Biochemist: The target is a DUF3253 domain-containing protein from Alphaproteobacteria, and the binder is an antibody Fv.

The target reads: MSDPLDALEAAILRLVTERGPGGTISPTDAARAVGGDHPDGWGPLMQPARKIAVRLMKEGRLVITRKGKPVDPDDFRGVYRLSLPSGE

The starting design reads: VH: QVQLVQSGAEVKKPGASVKLSCKASGYTSTNYNIHWVRQAPGQSLEWLGWINPQYDYPQYSQKFQDRVTITRDTSARTSYMELSSLRSGDTAVYFCARTKGRPLQTHLDYWGKGTLVTVSS VL: DIQMTQSPDSLAVSLGERATINCKSSQSLLDPALGKNLLAWYQQKPGQPPKVLIYWGSKRISGVPDRFSASGSGTDFTLTISSLQAADVAVYYCHQDDGRRSTFGQGTKVEIK

Co-folded model of the target and the binder:
């Protein structure tokens, strides 16, 4: 069974991985990959994408940034980007 | 280098709880998952769960989720694992472990020496 | 949780001969985002914590001898010791971790025949 939320999580992880270290994607890129290019398809996926991104960040698998800086995953507003965590 | 220093051996009676500690050193970030794995004498490795100390975000194995609580103290760089309602089958060495790398390198490079917990009447 | 099954449970091999350990998972371990199998192999000697040998199904950790190799994809994986040494006597575990939950196989004890 292909749950849209499972597909959205997979799309987020795939797209950030494709961009590689130092690269970013928008949450809209992932939403379009699952819901298509029409706003009626991707639009409803934007809040789920945010929730998934917050969880992935807390799992250490993703970083949410605004203007190049990591957010507080429990308290951020506005346009954000998604990227791979920095290695040590 | 990363070191994981675990608390000393414990002897407990059935029905009690035990809380073990794992203190980390040799790195500055707390954004690495600390895993807890146990091994009964002569038996297989058994994963209990992990915590991301930076976000106080734990994940538990299905088998143990009702009895295990994993916590942290970020200022002390220490993770804790508490196992409740102990029974003789919980006698084991309890390890903490951590990955070396991220992202998507989920293997456990760094291990503590383990803490023996003995549950006997 | 994903189930991990190793075979055999124990294995006795003459020095210098090949040892082969199999691991099967209840579902695919291929991570589609990374294109890697999230499977690792560990060696554990008595009184010691486990030591990782191989990750991503086949990539050797730096310093692990070339006689250790691994292959497989999806649900079926194999660890091979091409020429068994005395130092290789240990219990070997396969391990999956998908970034959320983790499972070890039951282990395979390798001994000298």
């Amino acid at each position: 069974m292909s749950d849209p939320l499972d597909a959205l999580e997979a799309a987020i992880l795939r797209l950030v991985t494709e961009r590689g270290p130092g690269g970013t994607i928008s949450p809209t890129d992932a939403a379009r990959a699952v819901g298509g290019d029409h706003p009626d398809g991707w639009g409803p996926l934007m809040q789920p994408a945010r929730k998934i991104a917050v969880r992935l960040m807390k799992e250490g698998r993703l970083v949410i940034t605004r203007k190049g800086k990591p957010v507080d995953p429990d308290d951020f507003r506005g346009v954000y980007r998604l990227s791979l965590p920095s290695g040590e | 280098q990363v070191q994981l220093v675990q608390s000393g051996a414990e002897v407990k009676k059935p029905g009690a709880s035990v809380k073990l500690s794992c203190k980390a050193s040799g790195y500055t970030s707390t954004n690495y998952n600390i895993h807890w794995v146990r091994q009964a004498p002569g038996q297989s490795l058994e994963w209990l769960g992990w915590i991301n100390p930076q976000y106080d975000y734990p994940q538990y194995s299905q088998k143990f989720q009702d009895r295990v609580t994993i916590t942290r103290d970020t200022s002390a760089r220490t993770s804790y694992m508490e196992l409740s309602s102990l029974r003789s089958g919980d006698t084991a060495v309890y390890f903490c472990a951590r990955t070396k790398g991220r992202p998507l390198q989920t293997h456990l490079d760094y291990w503590g020496k383990g803490t023996l917990v003995t549950v006997s009447s | 949780d994903i189930q991990m099954t190793q075979s055999p449970d124990s294995l006795a091999v003459s020095l210098g001969e090949r040892a082969t350990i199999n691991c099967k998972s209840s579902q695919s371990l291929l991570d589609p985002a990374l294109g890697k199998n999230l499977l690792a192999w560990y060696q554990q000697k008595p009184g010691q914590p486990p030591k990782v040998l191989i990750y991503w199904g086949s990539k050797r950790i730096s310093g692990v001898p070339d006689r250790f190799s691994a292959s497989g994809s999806g649900t079926d994986f194999t660890l091979t010791i091409s020429s068994l040494q005395a130092a290789d006597v240990a219990v070997y575990y396969c391990h999956q971790d998908d970034g959320r939950r983790s499972t070890f196989g039951q282990g395979t004890k390798v001994e000298i025949k």

How do they fit together?

Structural biologist: Nothing here is measured in a lab; structures and outcomes alike are computed predictions. Numbering is sequential along each chain. HC and LC mark the binder's heavy and light chains, and residues with neither label are the target's.

The heavy chain gathers around a helix end. HC Tyr55 lies against Met57, Lys58 and Pro73, HC Tyr57 against Lys58 and Glu59, and HC Trp50 against Glu59. HC Asn52 and HC Asn33 hydrogen-bond to the backbones of Lys58 and Glu59, respectively. Around them, HC Tyr32 and HC Pro103 meet the target's tail, LC Ala33 rests on Leu13 and Arg14, and LC Arg100 forms a salt bridge with Glu59.

Biochemist: HC Ser29 grazes Glu88, and HC Pro103 rests on Pro85. If HC S29N and HC P103M were made, would binding suffer?

Structural biologist: Yes, predicted binding would suffer. HC Asn29 has no lasting contact, and HC Met103 lies against Leu84 instead of Pro85. Losing proline's rigidity may unsettle CDR-H3, though neither mutation is tested alone.

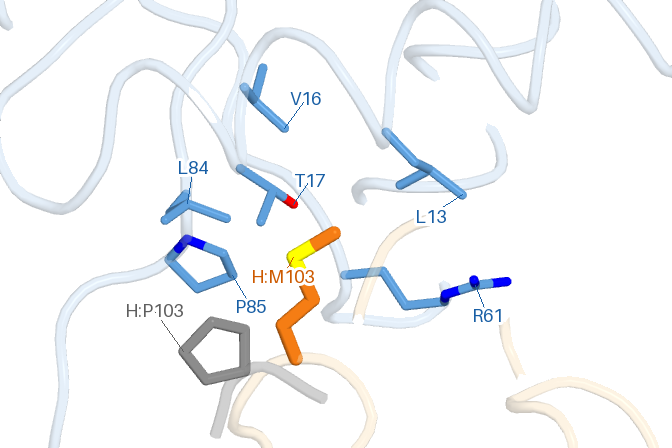
HC P103M near target Leu84 and Pro85, with the old side chain gray, the new one orange and target residues blue. These views use one predicted model apiece and draw its polar contacts as dashes; only those that persist from model to model count as bonds in the text.

Biochemist: How does HC S29N change binding when paired with HC R102D, where the arginine has no stable target partner?

Structural biologist: It leaves predicted binding about as is, so the starting design remains the incumbent. HC Asn29 skims Ser86 through Glu88, and HC Asp102 brushes Gly60. Changes elsewhere may cancel out: HC Asn31 gains a hydrogen bond to the Gly60 backbone, for instance, while HC Asn52 loses its bond to Lys58.

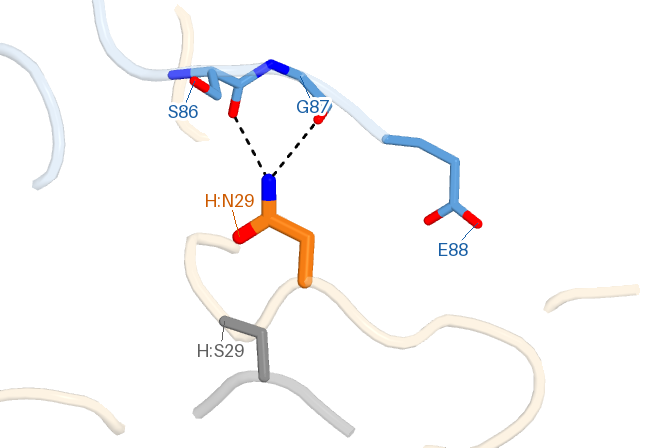
HC S29N beside target Ser86, Gly87 and Glu88.

Biochemist: Consider LC A33P and LC R100Q. The alanine sits on Leu13 and Arg14; the arginine pairs with Glu59, close to the like charges of Arg55 and Arg61. Do they raise, lower or preserve binding?

Structural biologist: They lower predicted binding sharply, leaving no reliable placement of the antibody. Proline may distort CDR-L1 just as the salt bridge is removed.

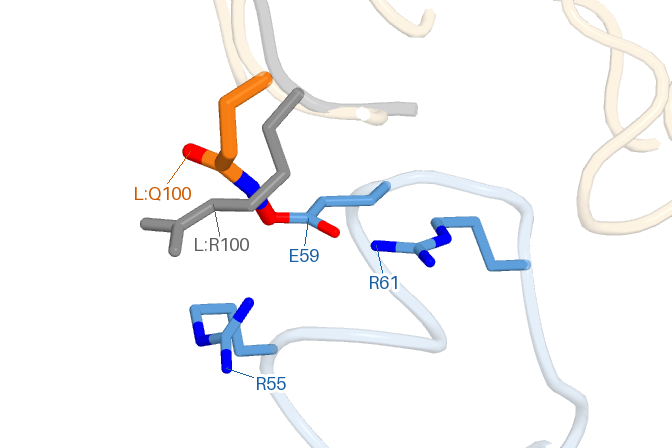
LC R100Q with target Arg55, Glu59 and Arg61.

Biochemist: HC Tyr57 covers Lys58 and Glu59, while LC Leu34 just reaches Thr17. Would HC Y57P with LC L34R compromise the binder's hold?

Structural biologist: Yes, the predicted hold is far weaker, with no trustworthy arrangement to inspect. Proline removes a broad aromatic surface, and the new arginine might be repelled by Arg14.

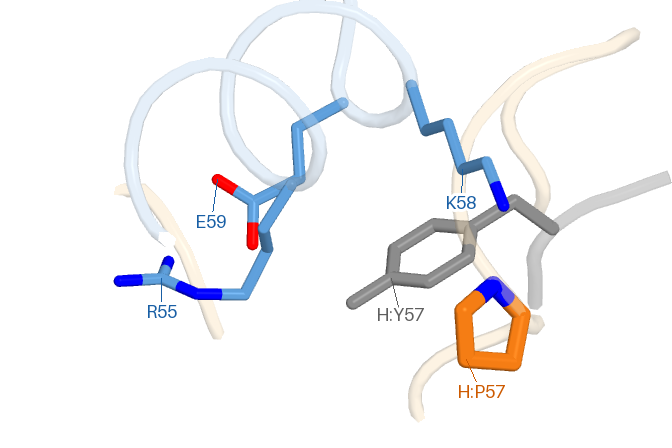
HC Y57P overlaid on the earlier pose, with target Arg55, Lys58 and Glu59.

Biochemist: HC Tyr32 leans on Glu88, and LC Ala33 on Leu13 and Arg14. Do HC Y32I and LC A33L tighten or loosen the modelled complex?

Structural biologist: They loosen it greatly, and its geometry becomes uncertain. Leucine may crowd a helix that alanine fits closely, or isoleucine may be a poor substitute for the flat ring.

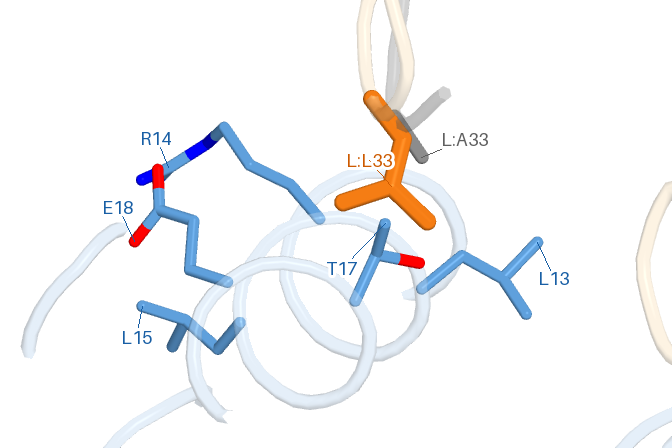
LC A33L overlaid on the earlier pose, near target Leu13, Arg14 and Thr17.

Biochemist: Is binding better after HC Y32L and HC P103I, which replace the rings touching Glu88 and Pro85?

Structural biologist: No, it's predicted to be much worse. No dependable contacts emerge, but disturbing both supports for the target's tail could explain it.

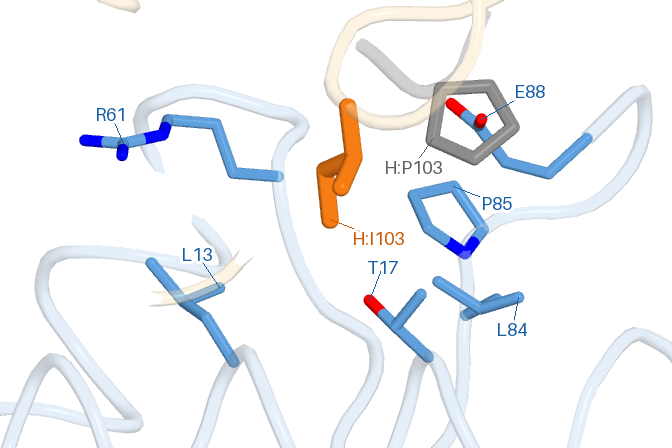
HC P103I near target Leu84, Pro85 and Glu88.

Biochemist: If HC P103I came instead with HC Y57K, replacing the tyrosine on Lys58 and Glu59, would binding suffer?

Structural biologist: Yes, severely in the prediction, which finds no convincing fit. Lysine could in principle pair with Glu59, but it gives up the ring and brings positive charge toward Lys58. The lost proline may matter too.

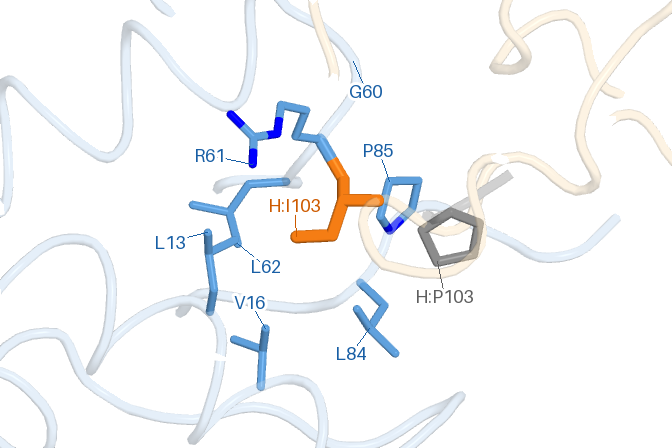
HC P103I amid target Gly60, Arg61, Leu84 and Pro85.

Biochemist: Briefly, how do HC Y32N and LC L34I change binding, given the tyrosine's contact with Glu88 and the leucine's faint one with Thr17?

Structural biologist: They erode predicted binding. LC Ile34 still grazes Thr17, whereas HC Asn32 keeps no regular contact, so the missing tyrosine seems the likelier cause.

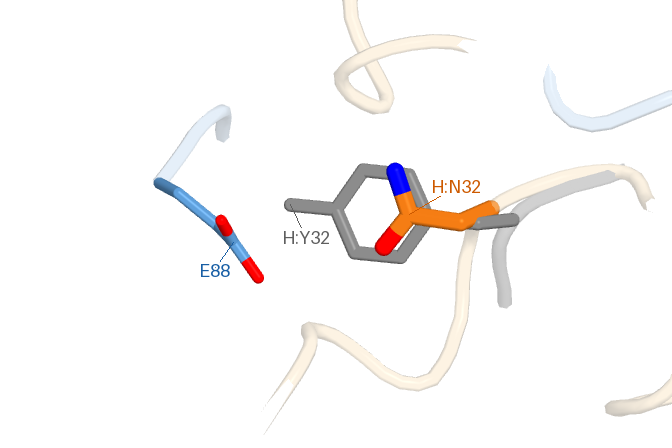
HC Y32N with target Glu88.

Biochemist: Consider HC S29H and HC Y32P, where the serine brushes Glu88 and the tyrosine lies against it. Does binding rise, fall or hold?

Structural biologist: Predicted binding falls steeply, and the antibody's position is unresolved. Proline removes both the aromatic ring and a backbone NH, possibly reshaping CDR-H1; histidine's share is unknown.

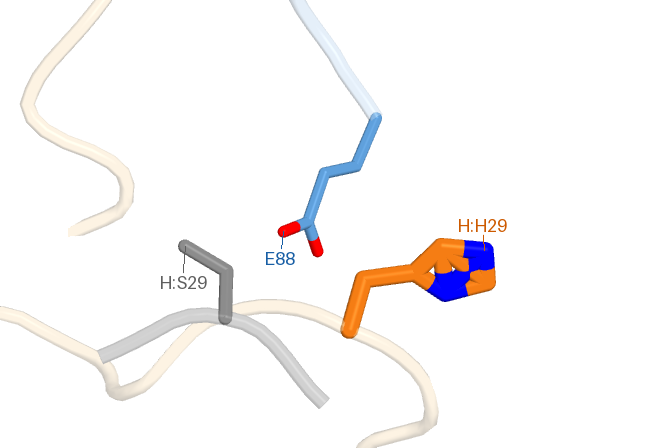
HC S29H overlaid on the earlier pose, with target Glu88.

Biochemist: HC Tyr55 contacts Met57, Lys58 and Pro73, and LC Arg100 bridges to Glu59. Would HC Y55F with LC R100Q likely compromise the hold?

Structural biologist: Yes, the computed hold weakens. HC Phe55 keeps the same partners, and LC Gln100 hydrogen-bonds to Glu59. A neutral bond may not repay the lost charge pair, although the missing tyrosine hydroxyl could also contribute.

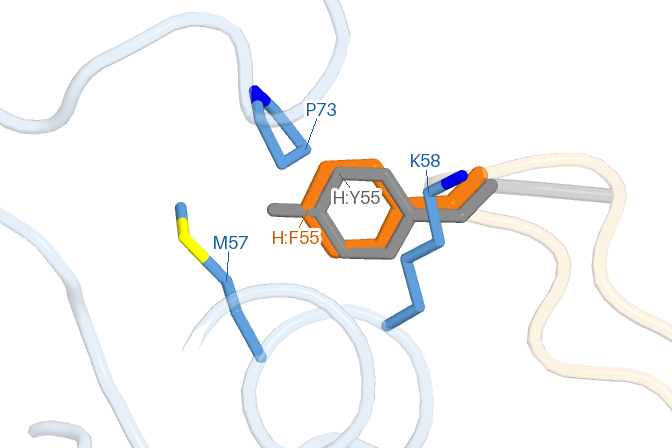
HC Y55F against target Met57, Lys58 and Pro73.

Biochemist: HC Arg102 lacks a consistent partner, and LC Leu34 hardly meets Thr17. Do HC R102G and LC L34T tighten or loosen the modelled complex?

Structural biologist: They tighten it, and this variant becomes the incumbent. HC Gly102 makes a backbone-to-backbone hydrogen bond with Gly60, while LC Thr34 has no persistent contact. Glycine's flexibility plausibly lets the main chain approach, though the threonine may help indirectly.

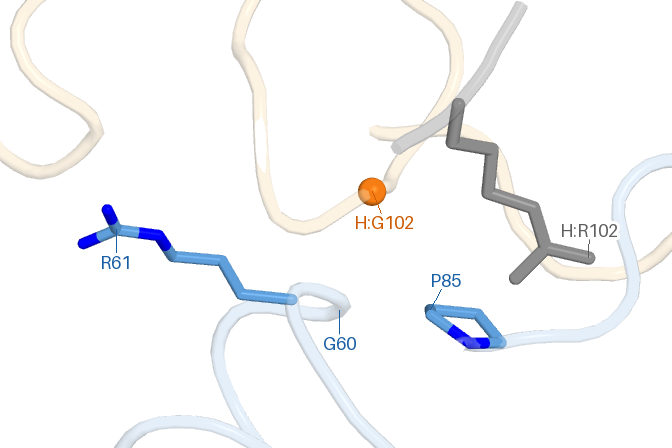
HC R102G with target Gly60, Arg61 and Pro85.

Biochemist: In this incumbent, LC Pro32 grazes Ala10, and LC Arg100, still near Arg55, now forms its salt bridge with Glu9. Is binding better after LC P32T and LC R100D?

Structural biologist: No, it's predicted to be far worse, without a credible bound arrangement. Aspartate could turn attraction to Glu9 into repulsion, and threonine may slacken CDR-L1.

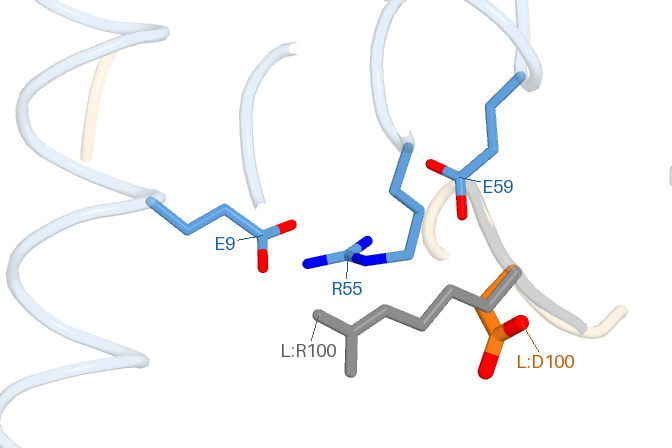
LC R100D overlaid on the earlier pose, with target Glu9, Arg55 and Glu59.

Biochemist: If HC Y55P and HC G102N replaced the ring on Met57, Lys58 and Pro73 and the glycine bonded to Gly60, would binding suffer?

Structural biologist: Yes, predicted binding would suffer badly, and the new contacts can't be trusted. Proline probably can't cover the tyrosine's patch, and asparagine may hinder the close backbone approach.

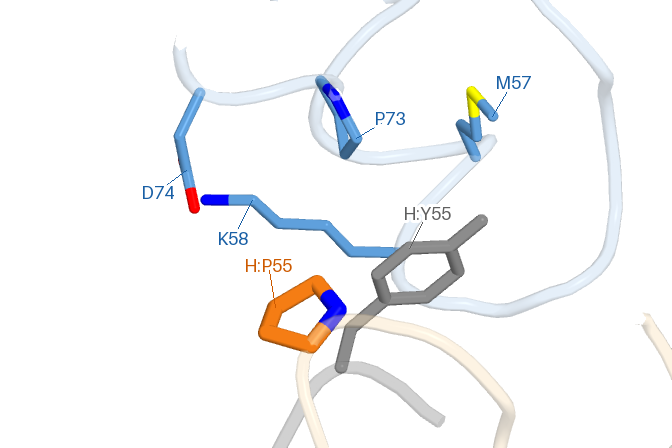
HC Y55P with target Met57, Lys58, Pro73 and Asp74.

Biochemist: HC Asn52 now only skims Met57 through Gly60, beside HC Tyr55 on its usual patch. How do HC N52Y and HC Y55G change binding?

Structural biologist: They erode predicted binding drastically, leaving no well-defined complex. A ring added at one position apparently can't replace a ring removed from the other, and it may crowd the helix end.

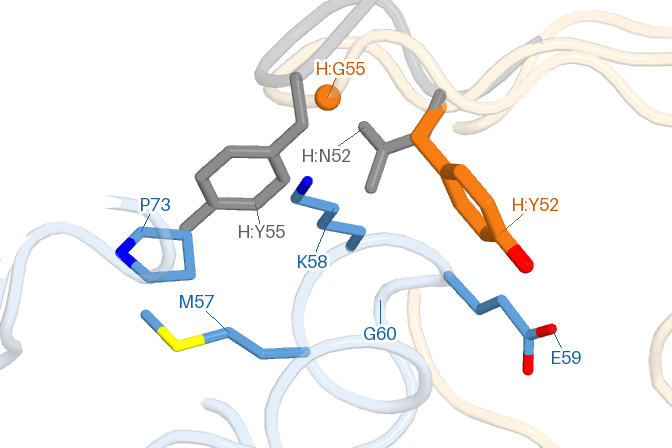
HC N52Y and HC Y55G overlaid on the earlier pose, with target Met57 through Gly60 and Pro73.

Biochemist: Consider HC Y57D and HC G102D. The tyrosine now spans Arg55, Lys58 and Glu59, and the glycine bonds to Gly60. Is binding raised, lowered or preserved?

Structural biologist: Greatly lowered in the model, with no clear docking. Despite the basic residues nearby, HC Asp57 may repel Glu59 while offering little packing surface, and HC Asp102 sacrifices glycine's freedom.

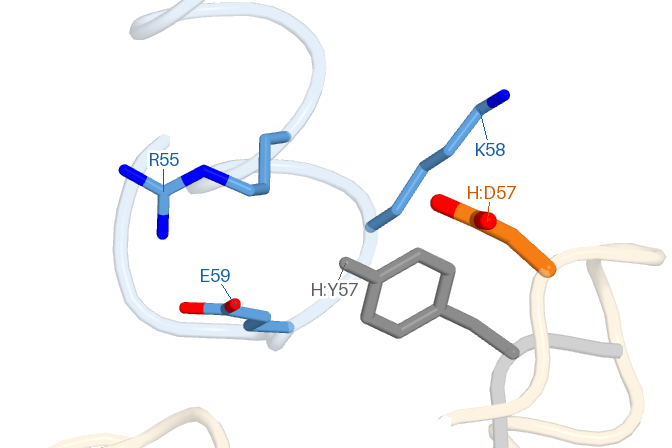
HC Y57D with target Arg55, Lys58 and Glu59.

Biochemist: HC Asn33 bonds to the Glu59 backbone, and HC Pro103 now rests on Leu84. Would HC N33I with HC P103L compromise the hold?

Structural biologist: Yes, the expected loss is large. HC Leu103 still meets Leu84, but HC Ile33 merely brushes Glu59. Its side chain can't hydrogen-bond, which may leave the target backbone unsatisfied, and proline's constraint is gone as well.

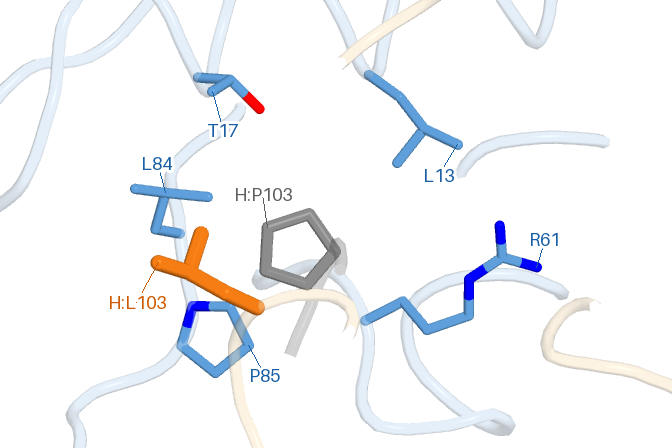
HC P103L near target Arg61, Leu84 and Pro85.

Biochemist: HC Gly101 lightly touches Gly60, and LC Gly99 just reaches Glu59 and Arg61. Do HC G101F and LC G99F tighten or loosen the modelled complex?

Structural biologist: They tighten it, and both mutations join the incumbent. HC Phe101 settles against Gly60 and Pro85, LC Phe99 lies on Arg61, and HC Asn31 gains a hydrogen bond to the Ser86 backbone. The rings probably fill unused space, and aromatic faces suit both proline and arginine, but their contributions can't be separated.

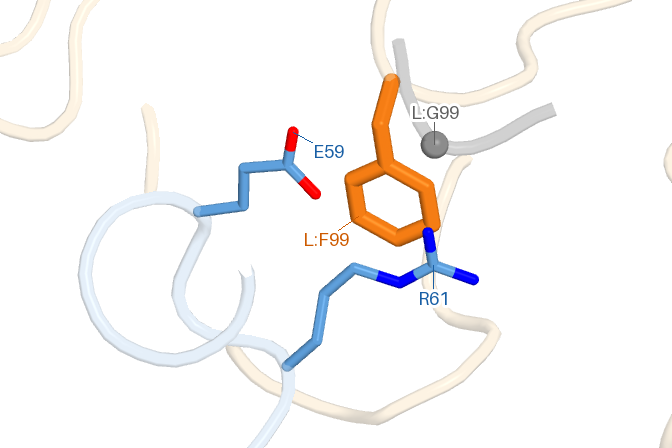
LC G99F with target Glu59 and Arg61.

Biochemist: HC Thr99 has no sustained target contact, while HC Pro103 touches Leu84 and makes a backbone hydrogen bond to Arg61. Is binding better after HC T99A and HC P103I?

Structural biologist: No, it's predicted to be much worse, so the incumbent stands. HC Ala99 likewise has no firm contact. HC Ile103 keeps Leu84 but lacks the Arg61 bond, and LC Ala33 loses its packing against Ala10. Either mutation might alter the shape of CDR-H3.

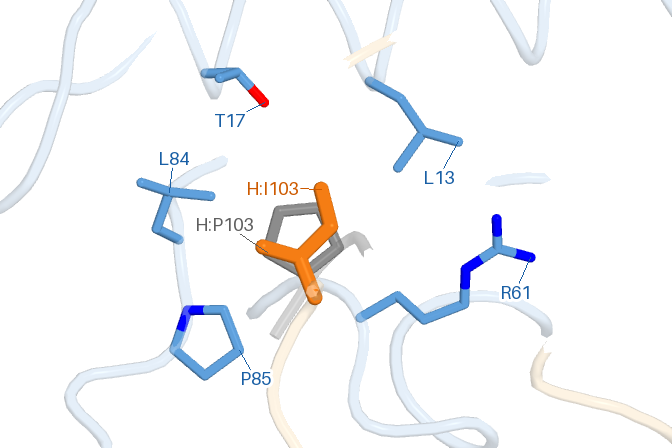
HC P103I with target Leu13, Thr17, Arg61, Leu84 and Pro85.

Biochemist: Which design comes out best?

Structural biologist: The one carrying HC G101F, HC R102G, LC L34T and LC G99F. Its predicted binding is far better than the starting design's, and its interface is modelled with confidence.

Its sequence is: VH: QVQLVQSGAEVKKPGASVKLSCKASGYTSTNYNIHWVRQAPGQSLEWLGWINPQYDYPQYSQKFQDRVTITRDTSARTSYMELSSLRSGDTAVYFCARTKFGPLQTHLDYWGKGTLVTVSS VL: DIQMTQSPDSLAVSLGERATINCKSSQSLLDPATGKNLLAWYQQKPGQPPKVLIYWGSKRISGVPDRFSASGSGTDFTLTISSLQAADVAVYYCHQDDFRRSTFGQGTKVEIK

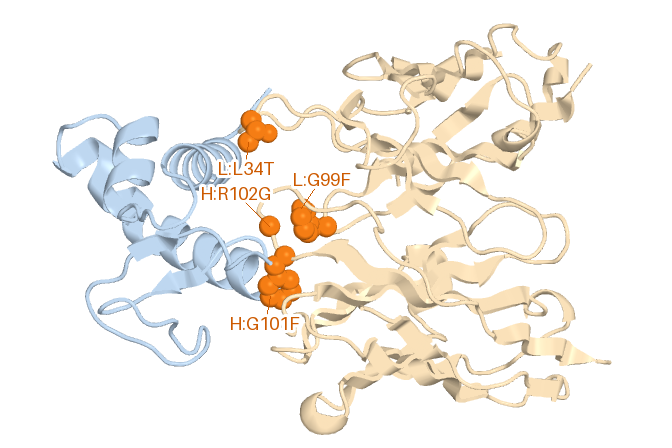
The whole final complex, with the target pale blue, the binder pale orange and side chains that differ from the start as orange spheres.

Biochemist: So what does this target want from a binder?

Structural biologist: The predictions favor aromatic packing and backbone hydrogen bonds around Met57 through Arg61. HC Trp50, HC Tyr55 and HC Tyr57 cover the helix end, while HC Phe101 and LC Phe99 extend that cover to Gly60, Pro85 and Arg61. Small polar side chains at HC Asn31, HC Asn33 and HC Asn52 bond to the target's backbone. Flexible HC Gly102 beside rigid HC Pro103 appears to suit CDR-H3, with a small residue at LC Ala33 and a positive one at LC Arg100.

They disfavor replacing HC Pro103 with an open-chain hydrophobic residue, stripping the rings from HC Tyr32, HC Tyr55 or HC Tyr57, putting new prolines at contact sites, and neutralizing or reversing the charge of LC Arg100. Because the mutations come in pairs, each of these preferences is an inference. Overall, the predictions favor keeping established contacts and adding new ones where the binder scarcely reaches the target.